# Recognition of a PqqD family protein by an antibody Fv

The target, a PqqD family protein from Spirosomataceae, poses a problem of mixed chemistry. At this site, nonpolar helix surfaces and an exposed strand lie among acidic side chains and the occasional lysine. A binder has to cover the oily parts while leaving the polar groups either paired or in water.

Target sequence (possibly a single domain): MVNSLAKYRASQCQVSSNLCGSTILLNHRKGTYYELNEVGTTIWERLKTESVTFEELKALILDDYDVDVSVATNDLEKIINELLHEKLLEIA

Starting Fv: VH: EVQLVESGGGLVQPGGSLRLSCAASGFISGLLAAHWVRQAPGKGLEWVSAINLSGTKIYYADSVKGRFTISRDNSKNTLYLQMNSLRAEDTAVYYCARPDSLLGPLQDPLAVWGQGTLVTVSS VL: DIQMTQSPSSLSASVGDRVTITCQASQDISDDLNWYQQKPGKAPKLLIYDATSLQTGVPSRFSGSGSGTDFTFTISSLQPEDIATYYCQQDYSTVFTFGQGTKVEIK

Predicted complex (target, then binder):
Amino acid sequence: MVNSLAKYRASQCQVSSNLCGSTILLNHRKGTYYELNEVGTTIWERLKTESVTFEELKALILDDYDVDVSVATNDLEKIINELLHEKLLEIA
Amino acid sequence: EVQLVESGGGLVQPGGSLRLSCAASGFISGLLAAHWVRQAPGKGLEWVSAINLSGTKIYYADSVKGRFTISRDNSKNTLYLQMNSLRAEDTAVYYCARPDSLLGPLQDPLAVWGQGTLVTVSS
Amino acid sequence: DIQMTQSPSSLSASVGDRVTITCQASQDISDDLNWYQQKPGKAPKLLIYDATSLQTGVPSRFSGSGSGTDFTFTISSLQPEDIATYYCQQDYSTVFTFGQGTKVEIK
């Protein structure tokens, strides 16, 4: 599902705003709004500033949060796949 | 995996008030867009209220407008339902529910449910 | 509000039977129709979303079809563990509504 060699980055077709540790996303093409909580915002902020691999994102999460590796992996795969499906994320 | 735990149910007299809480657990999948759904004993499901993550979009069923207030405290990952002017017909199990999506859409299927908390409104 | 009408209100069938439940919306709701299963004393469980999509972990004997105003939920081969009440629900509107439920029992 997630390619370990691929780099991911935020799509050019969105606008986002960080509001007190949460994020509001707008998909320009669809005109739809999405919201990310604190952990989702941490992931999104990295994806806005650089292209990163899945393993780099996982390392970020495990460094910033006290969470089991399997939980982090599963949740990260889910949010990456959802962002890709909504065209908010792209493979660089 | 996310878990939702409701609390605050109990016995209350007509005209009384009660505040329900829903605590969310999970990692990336904590409390996002959130809903209250109730079920009177032996009856079907009735949607009550919804609030988005930022609290800027709030909706109510007509049956509770003006009496119930949905709110949230994101620092505690907790959803609230303040119920005022309670009536016998408000007697129900109250469920907290949210969409499965980690992108927080409000109008999405309710994939994650708590086990409910019972509110009984009786003299 | 968008009214959701389910048929039948209850049914009994044998293990292995094909079971069909219908749901009618009072207006066009596109494919914004979900199906839930609720067993006694338990919270509802999402089975089908967006009219036809199977939720992760749900057995393939469950399926949904329809769009617009007329929707159908099918259990292709009824199993003993499928005894439950089934609800349709629309999320087309910001005000969600459920059908009244269909109780499914084994003969």

All structures and binding outcomes here come from computation, not measurement. Binder residues are marked HC (heavy chain) or LC (light chain), unmarked residues belong to the target, and numbering is sequential along each chain. Each design is compared with the parent sequence, meaning the best so far.

## HC D108G

HC D108, in CDR-H3, has no steady contact with the target. If it becomes glycine, the parent sequence is predicted to be outperformed as a binder.

The glycine makes no steady contact either, but HC F27 gains a backbone hydrogen bond to N37, and HC L102 and HC L103 gain packing against D75 and I79, while some other packing is lost. The effect is presumably indirect, through loop shape or reduced negative charge. The edit is carried forward.

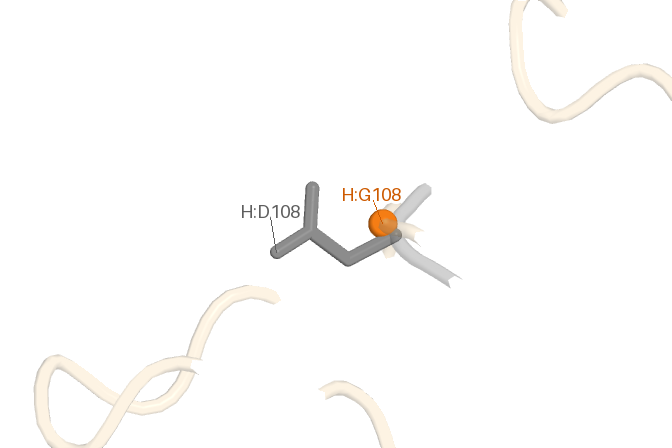
HC D108G, with no target residue close enough to draw; close-ups show old side chains in gray, new ones in orange and target residues in blue. Each close-up shows one of several predicted models, with close polar atoms joined by dashes; the text follows the consensus of the predictions, so the two can differ.

## HC L103S/G104W/Q107L

HC L103 lies against Y34, L36, I79, E82 and L83, and its backbone hydrogen-bonds to that of E35. HC G104 grazes Y34 and E35, and HC Q107 grazes T32. When these become serine, tryptophan and leucine, what follows for predicted binding is severe impairment.

No reliable pose emerges. Lost nonpolar packing and added bulk are both plausible causes, which this design cannot separate.

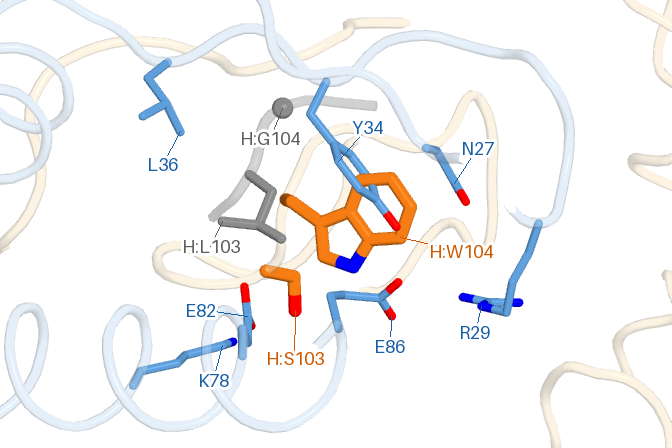
HC G104W and HC L103S, overlaid on the parent pose, near Y34, L36 and E82.

## HC P105Y

HC P105 rests on Y34. The design carrying tyrosine here is predicted to underperform the parent sequence.

The tyrosine still touches Y34 and adds a hydrogen bond to E86, but the HC F27 bond to N37 disappears. Proline's restraint on the loop may be worth more than an extra polar contact.

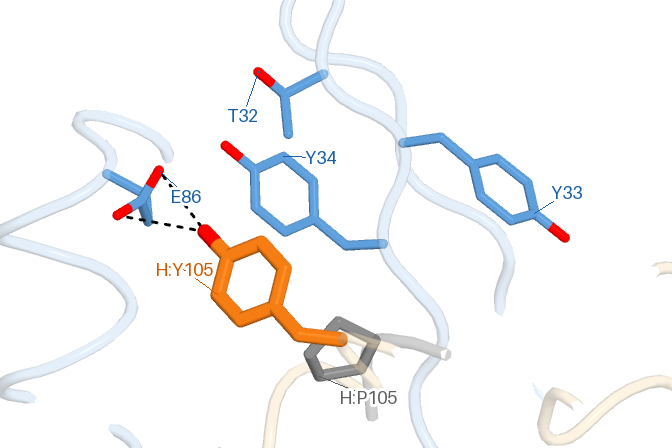
HC P105Y near Y34 and E86.

## HC D100S

HC D100 forms a salt bridge and a backbone hydrogen bond with K78, but also sits near the like charge of E82. With serine here, the parent sequence is expected to be roughly matched.

The backbone bond survives, while attraction and repulsion vanish together and may cancel. The edit is not kept.

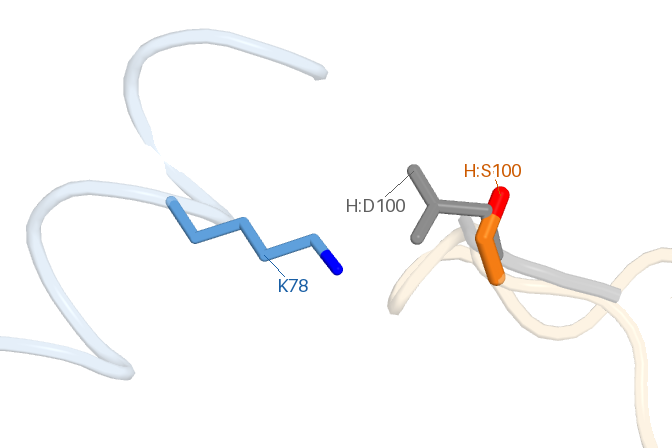
HC D100S beside K78.

## HC F27W/L53F/L103V

HC F27, in CDR-H1, covers V39, I61, Y65 and V67. HC L53, in CDR-H2, touches E35 and N37, and HC L103 sits between strand and helix. They become tryptophan, phenylalanine and valine, and the computed result is a large loss of binding.

The tryptophan reaches A72 but gives up Y65 and the N37 bond, and the phenylalanine adds S22. The valine keeps the nonpolar neighbours but loses the backbone pairing with E35. Shape may matter as much as hydrophobicity, though no single edit can be blamed.

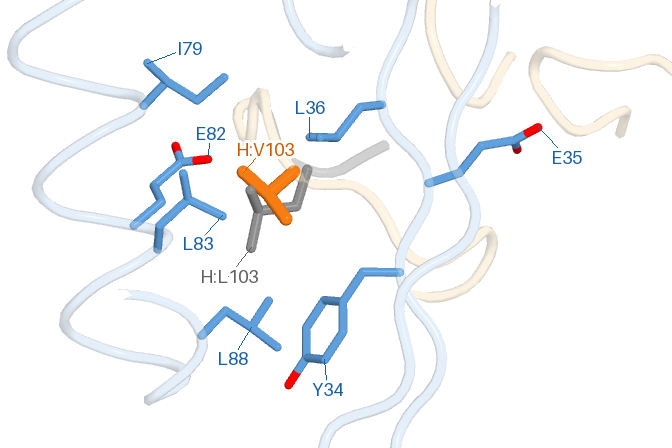
HC L103V among Y34, L36, I79 and L83.

## HC G104N

HC G104 only brushes Y34 and E35. With asparagine in its place, the binder is predicted to fall short of the parent sequence.

The new side chain hydrogen-bonds to the E35 backbone, yet HC L103 loses I79 and HC F27 loses its N37 bond. Making room for a side chain probably disturbs the neighbouring fit.

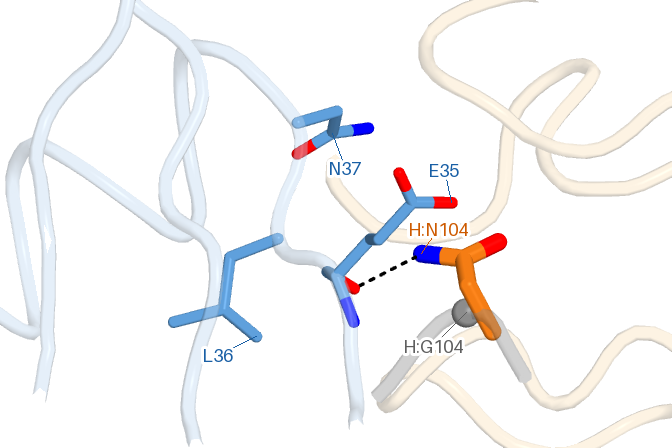
HC G104N beside E35, L36 and N37.

## HC S29V

HC S29 hydrogen-bonds to D75 through both backbone and side chain. If valine replaces it, the parent sequence is expected to remain the better binder.

Valine barely reaches N37 and D75, and both bonds go. A nonpolar group cannot stand in for a hydroxyl beside a carboxylate, which likely explains the decline.

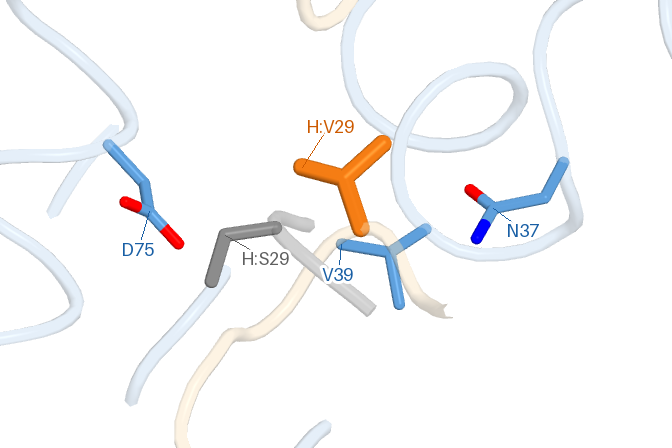
HC S29V near N37, V39 and D75, with the old binder overlaid on the new pose.

## HC L32H

HC L32 leans on N37. Its change to histidine brings a marked impairment of predicted binding.

Histidine hydrogen-bonds to the E35 backbone, but HC F27 loses its bond to N37 and HC S29 its bonds to D75. The polar ring appears to gain its contact by unseating part of CDR-H1.

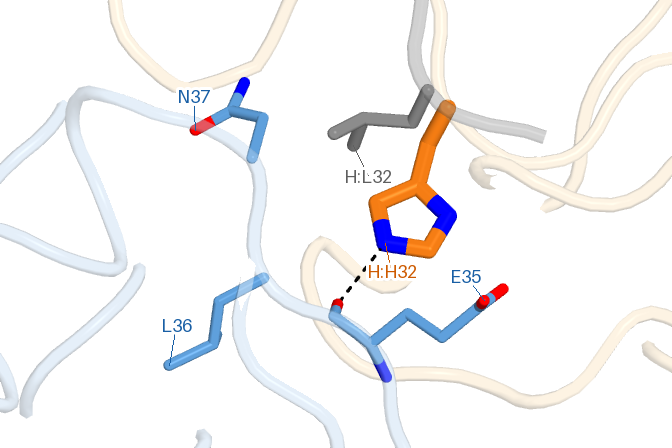
HC L32H beside E35, L36 and N37.

## HC F27S

HC F27 spreads over V39, I61, Y65 and V67 and bonds to N37 through its backbone. The design carrying serine here about matches the parent sequence in modelled binding.

The serine hydrogen-bonds to D75, HC I28 trades I43 for V67, and HC S29 switches from D75 to N37. This rearrangement may compensate for the missing ring. The parent sequence stays.

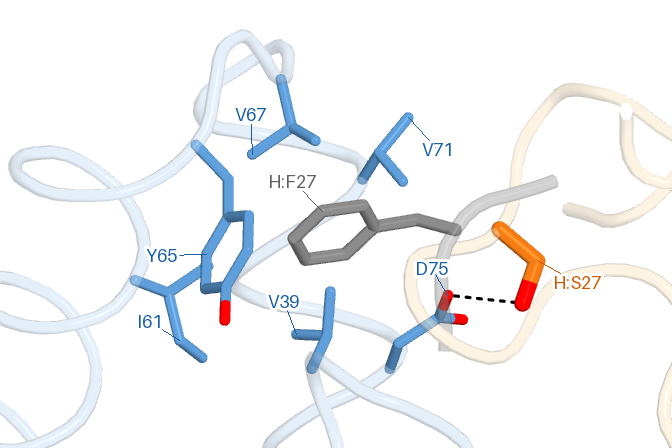
HC F27S near V39, Y65, V67 and D75.

## HC L53S

HC L53 lies along E35 and N37. Should it become serine, the parent sequence is predicted to bind better than the new design.

Serine keeps touching E35 and bonds to its backbone, but contact with N37 is lost, as is the HC F27 bond to that residue. Leucine's broader cover seems more useful than the hydroxyl.

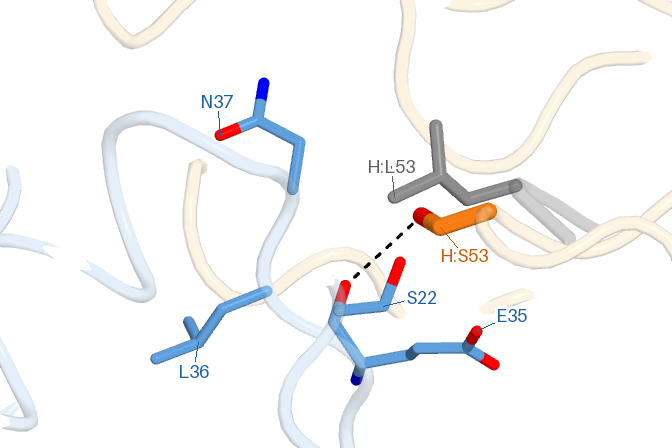
HC L53S near S22, E35 and N37.

## HC L102D

HC L102 touches D75, K78 and I79, with a backbone hydrogen bond to E82. It is changed to aspartate, and what follows for computed binding is enhancement.

The aspartate keeps the backbone bond and forms a salt bridge with K78, giving up D75 and I79. The ion pair apparently outweighs both the lost packing and the nearby charge of E82. This design becomes the parent sequence.

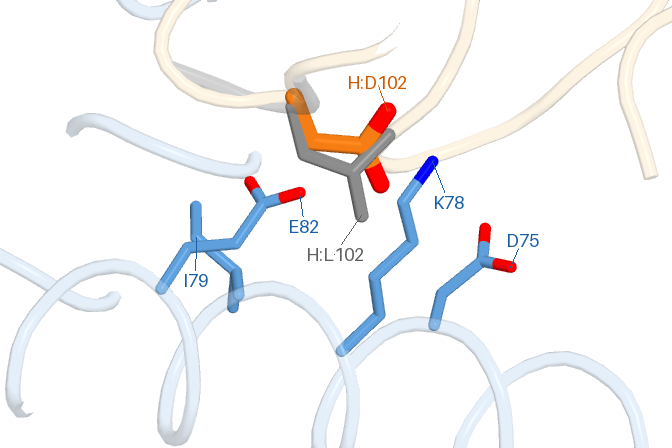
HC L102D among D75, K78, I79 and E82.

## HC F27T/R98Q/D100G

HC F27 covers the patch around V39 and V67, HC R98 sits near the like charge of K78, and HC D100 pairs with that lysine. The design carrying threonine, glutamine and glycine at these positions is predicted to underperform the parent sequence by a wide margin.

It has no dependable pose. Serine was tolerated at HC 27 and at HC 100 separately, so the cause could be the different replacements, the loss of the arginine, or their combination.

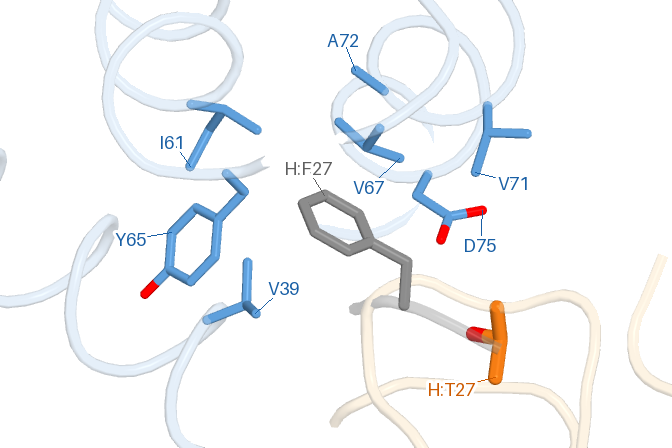
HC F27T, overlaid on the parent pose, near V39, Y65 and V67.

## HC P105A

HC P105 still rests on Y34. If alanine takes its place, the parent sequence is expected to be the better binder.

Alanine makes no steady contact. Since tyrosine also fares worse while retaining Y34, proline likely contributes backbone shape as well as packing.

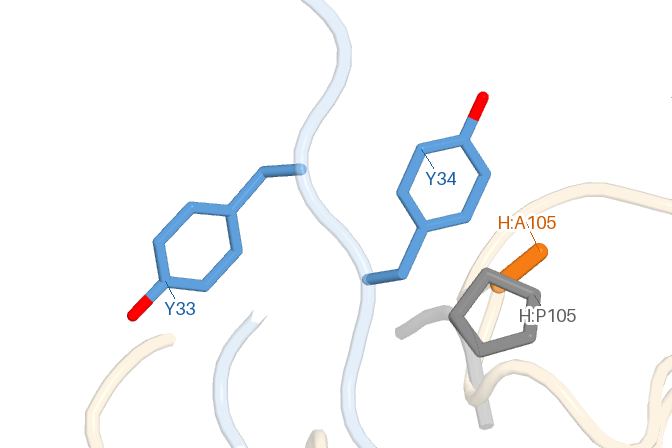
HC P105A near Y33 and Y34.

## HC L103T

HC L103 bridges Y34 and L36 on the strand and I79, E82 and L83 on the helix. Changing it to threonine severely impairs predicted binding.

The model finds no convincing pose. Threonine is shorter and brings a hydroxyl into largely nonpolar surroundings, so it probably cannot anchor the loop.

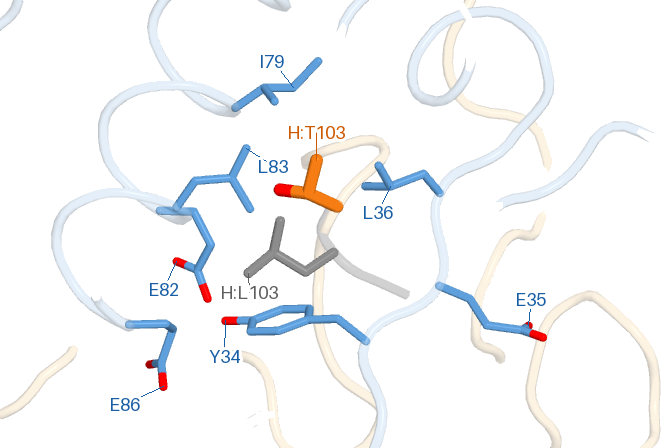
HC L103T among Y34, L36, I79 and L83.

## HC G30D/G104S/Q107A

HC G30 skims N37, HC G104 now shares a backbone hydrogen bond with E35, and HC Q107 skims T32. With aspartate, serine and alanine respectively, the binder falls far below the parent sequence in modelled binding.

No pose is well defined. Replacing glycines may restrict the loops, and the aspartate adds charge near an acidic surface, but the individual effects are unresolved.

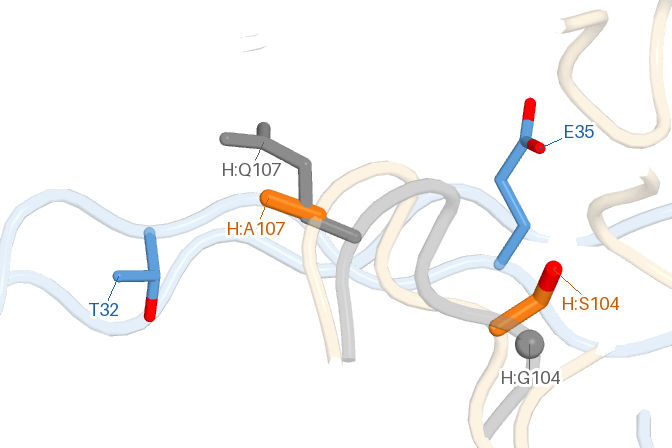
HC G104S and HC Q107A near T32 and E35.

## HC L103S

Here HC L103, with its contacts from Y34 to L83, is the only residue changed. If it becomes serine, the parent sequence is predicted to be by far the better binder.

As with threonine, the pose is uncertain, consistent with a need for nonpolar bulk. This edit alone could account for the earlier result with HC L103S/G104W/Q107L, although it does not clear the other edits.

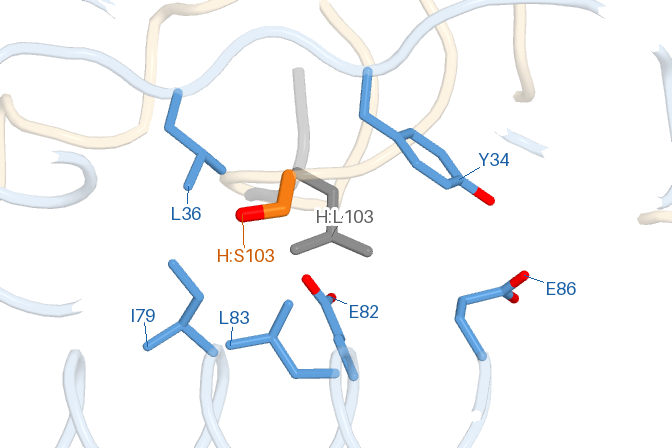
HC L103S, overlaid on the parent pose, among Y34, L36, I79 and L83.

## HC F27L/G30N/D100Y

HC F27 covers the V39 patch, HC G30 hardly touches N37, and HC D100 sits between the opposite charges of K78 and E82. They become leucine, asparagine and tyrosine, and the computed consequence is stronger binding.

The leucine retains V39, Y65, V67 and the N37 bond, and the asparagine adds its own hydrogen bond to N37. The tyrosine lies against K78, keeping the backbone bond without the repulsion from E82. Any of these may help, and all are carried forward together.

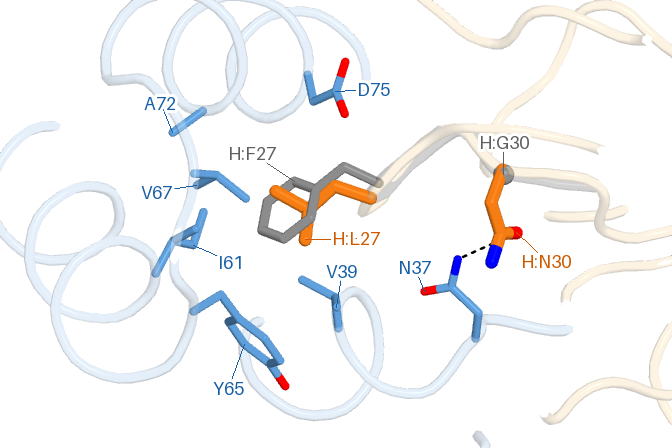
HC F27L and HC G30N near N37, V39, Y65 and V67.

## HC D102L

HC D102 is salt-bridged to K78, close to E82. The design that restores leucine here is predicted to greatly underperform the parent sequence.

Packing on D75 and I79 returns, but the salt bridge goes. With tyrosine at HC 100, no carboxylate remains paired with K78, which may explain the size of the loss. The aspartate stays.

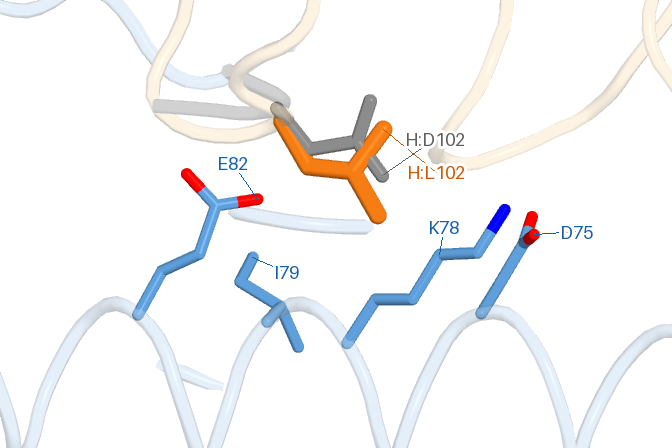
HC D102L among D75, K78, I79 and E82.

## The design carrying HC F27L/G30N/D100Y/L102D/D108G

This is the best design overall, with a confidently modelled interface and much better predicted binding than the starting Fv.

Final sequence: VH: EVQLVESGGGLVQPGGSLRLSCAASGLISNLLAAHWVRQAPGKGLEWVSAINLSGTKIYYADSVKGRFTISRDNSKNTLYLQMNSLRAEDTAVYYCARPYSDLGPLQGPLAVWGQGTLVTVSS VL: DIQMTQSPSSLSASVGDRVTITCQASQDISDDLNWYQQKPGKAPKLLIYDATSLQTGVPSRFSGSGSGTDFTFTISSLQPEDIATYYCQQDYSTVFTFGQGTKVEIK

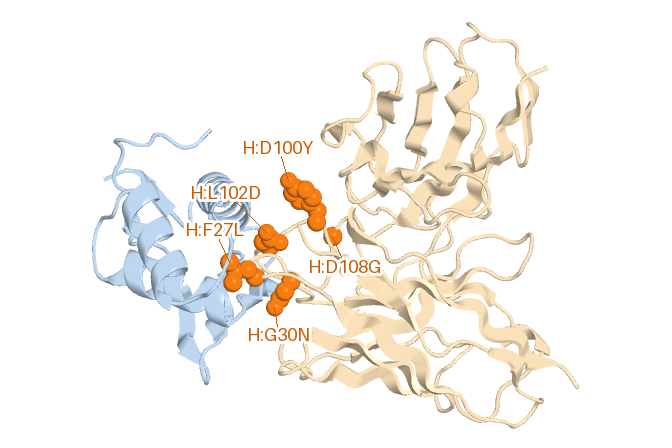
The final complex, with the target in pale blue, the binder in pale orange and side chains that differ from the start as orange spheres.

## What the target asks of a binder

In CDR-H3, the predictions favor leucine at HC 103 against Y34, I79 and L83, with its backbone paired to E35. They also favor aspartate at HC 102 facing K78, glycine at HC 104 and proline at HC 105. HC 100 need not be acidic, and glycine is preferred to aspartate at HC 108, away from the interface.

In the other loops, they favor serine at HC 29 beside D75 and leucines at HC 32 and HC 53 over N37. HC 27 is more permissive, and its leucine arrived together with asparagine at HC 30. The final model also places HC I28 against V39, I43 and I79, bonds HC N52 and HC S54 to E35, and pairs LC D32 with K30, though none of these binder residues was varied.

The changes to avoid, by these predictions, are small polar residues at HC 103, leaving K78 without an acidic partner, and gaining a new hydrogen bond at the expense of the existing loop fit.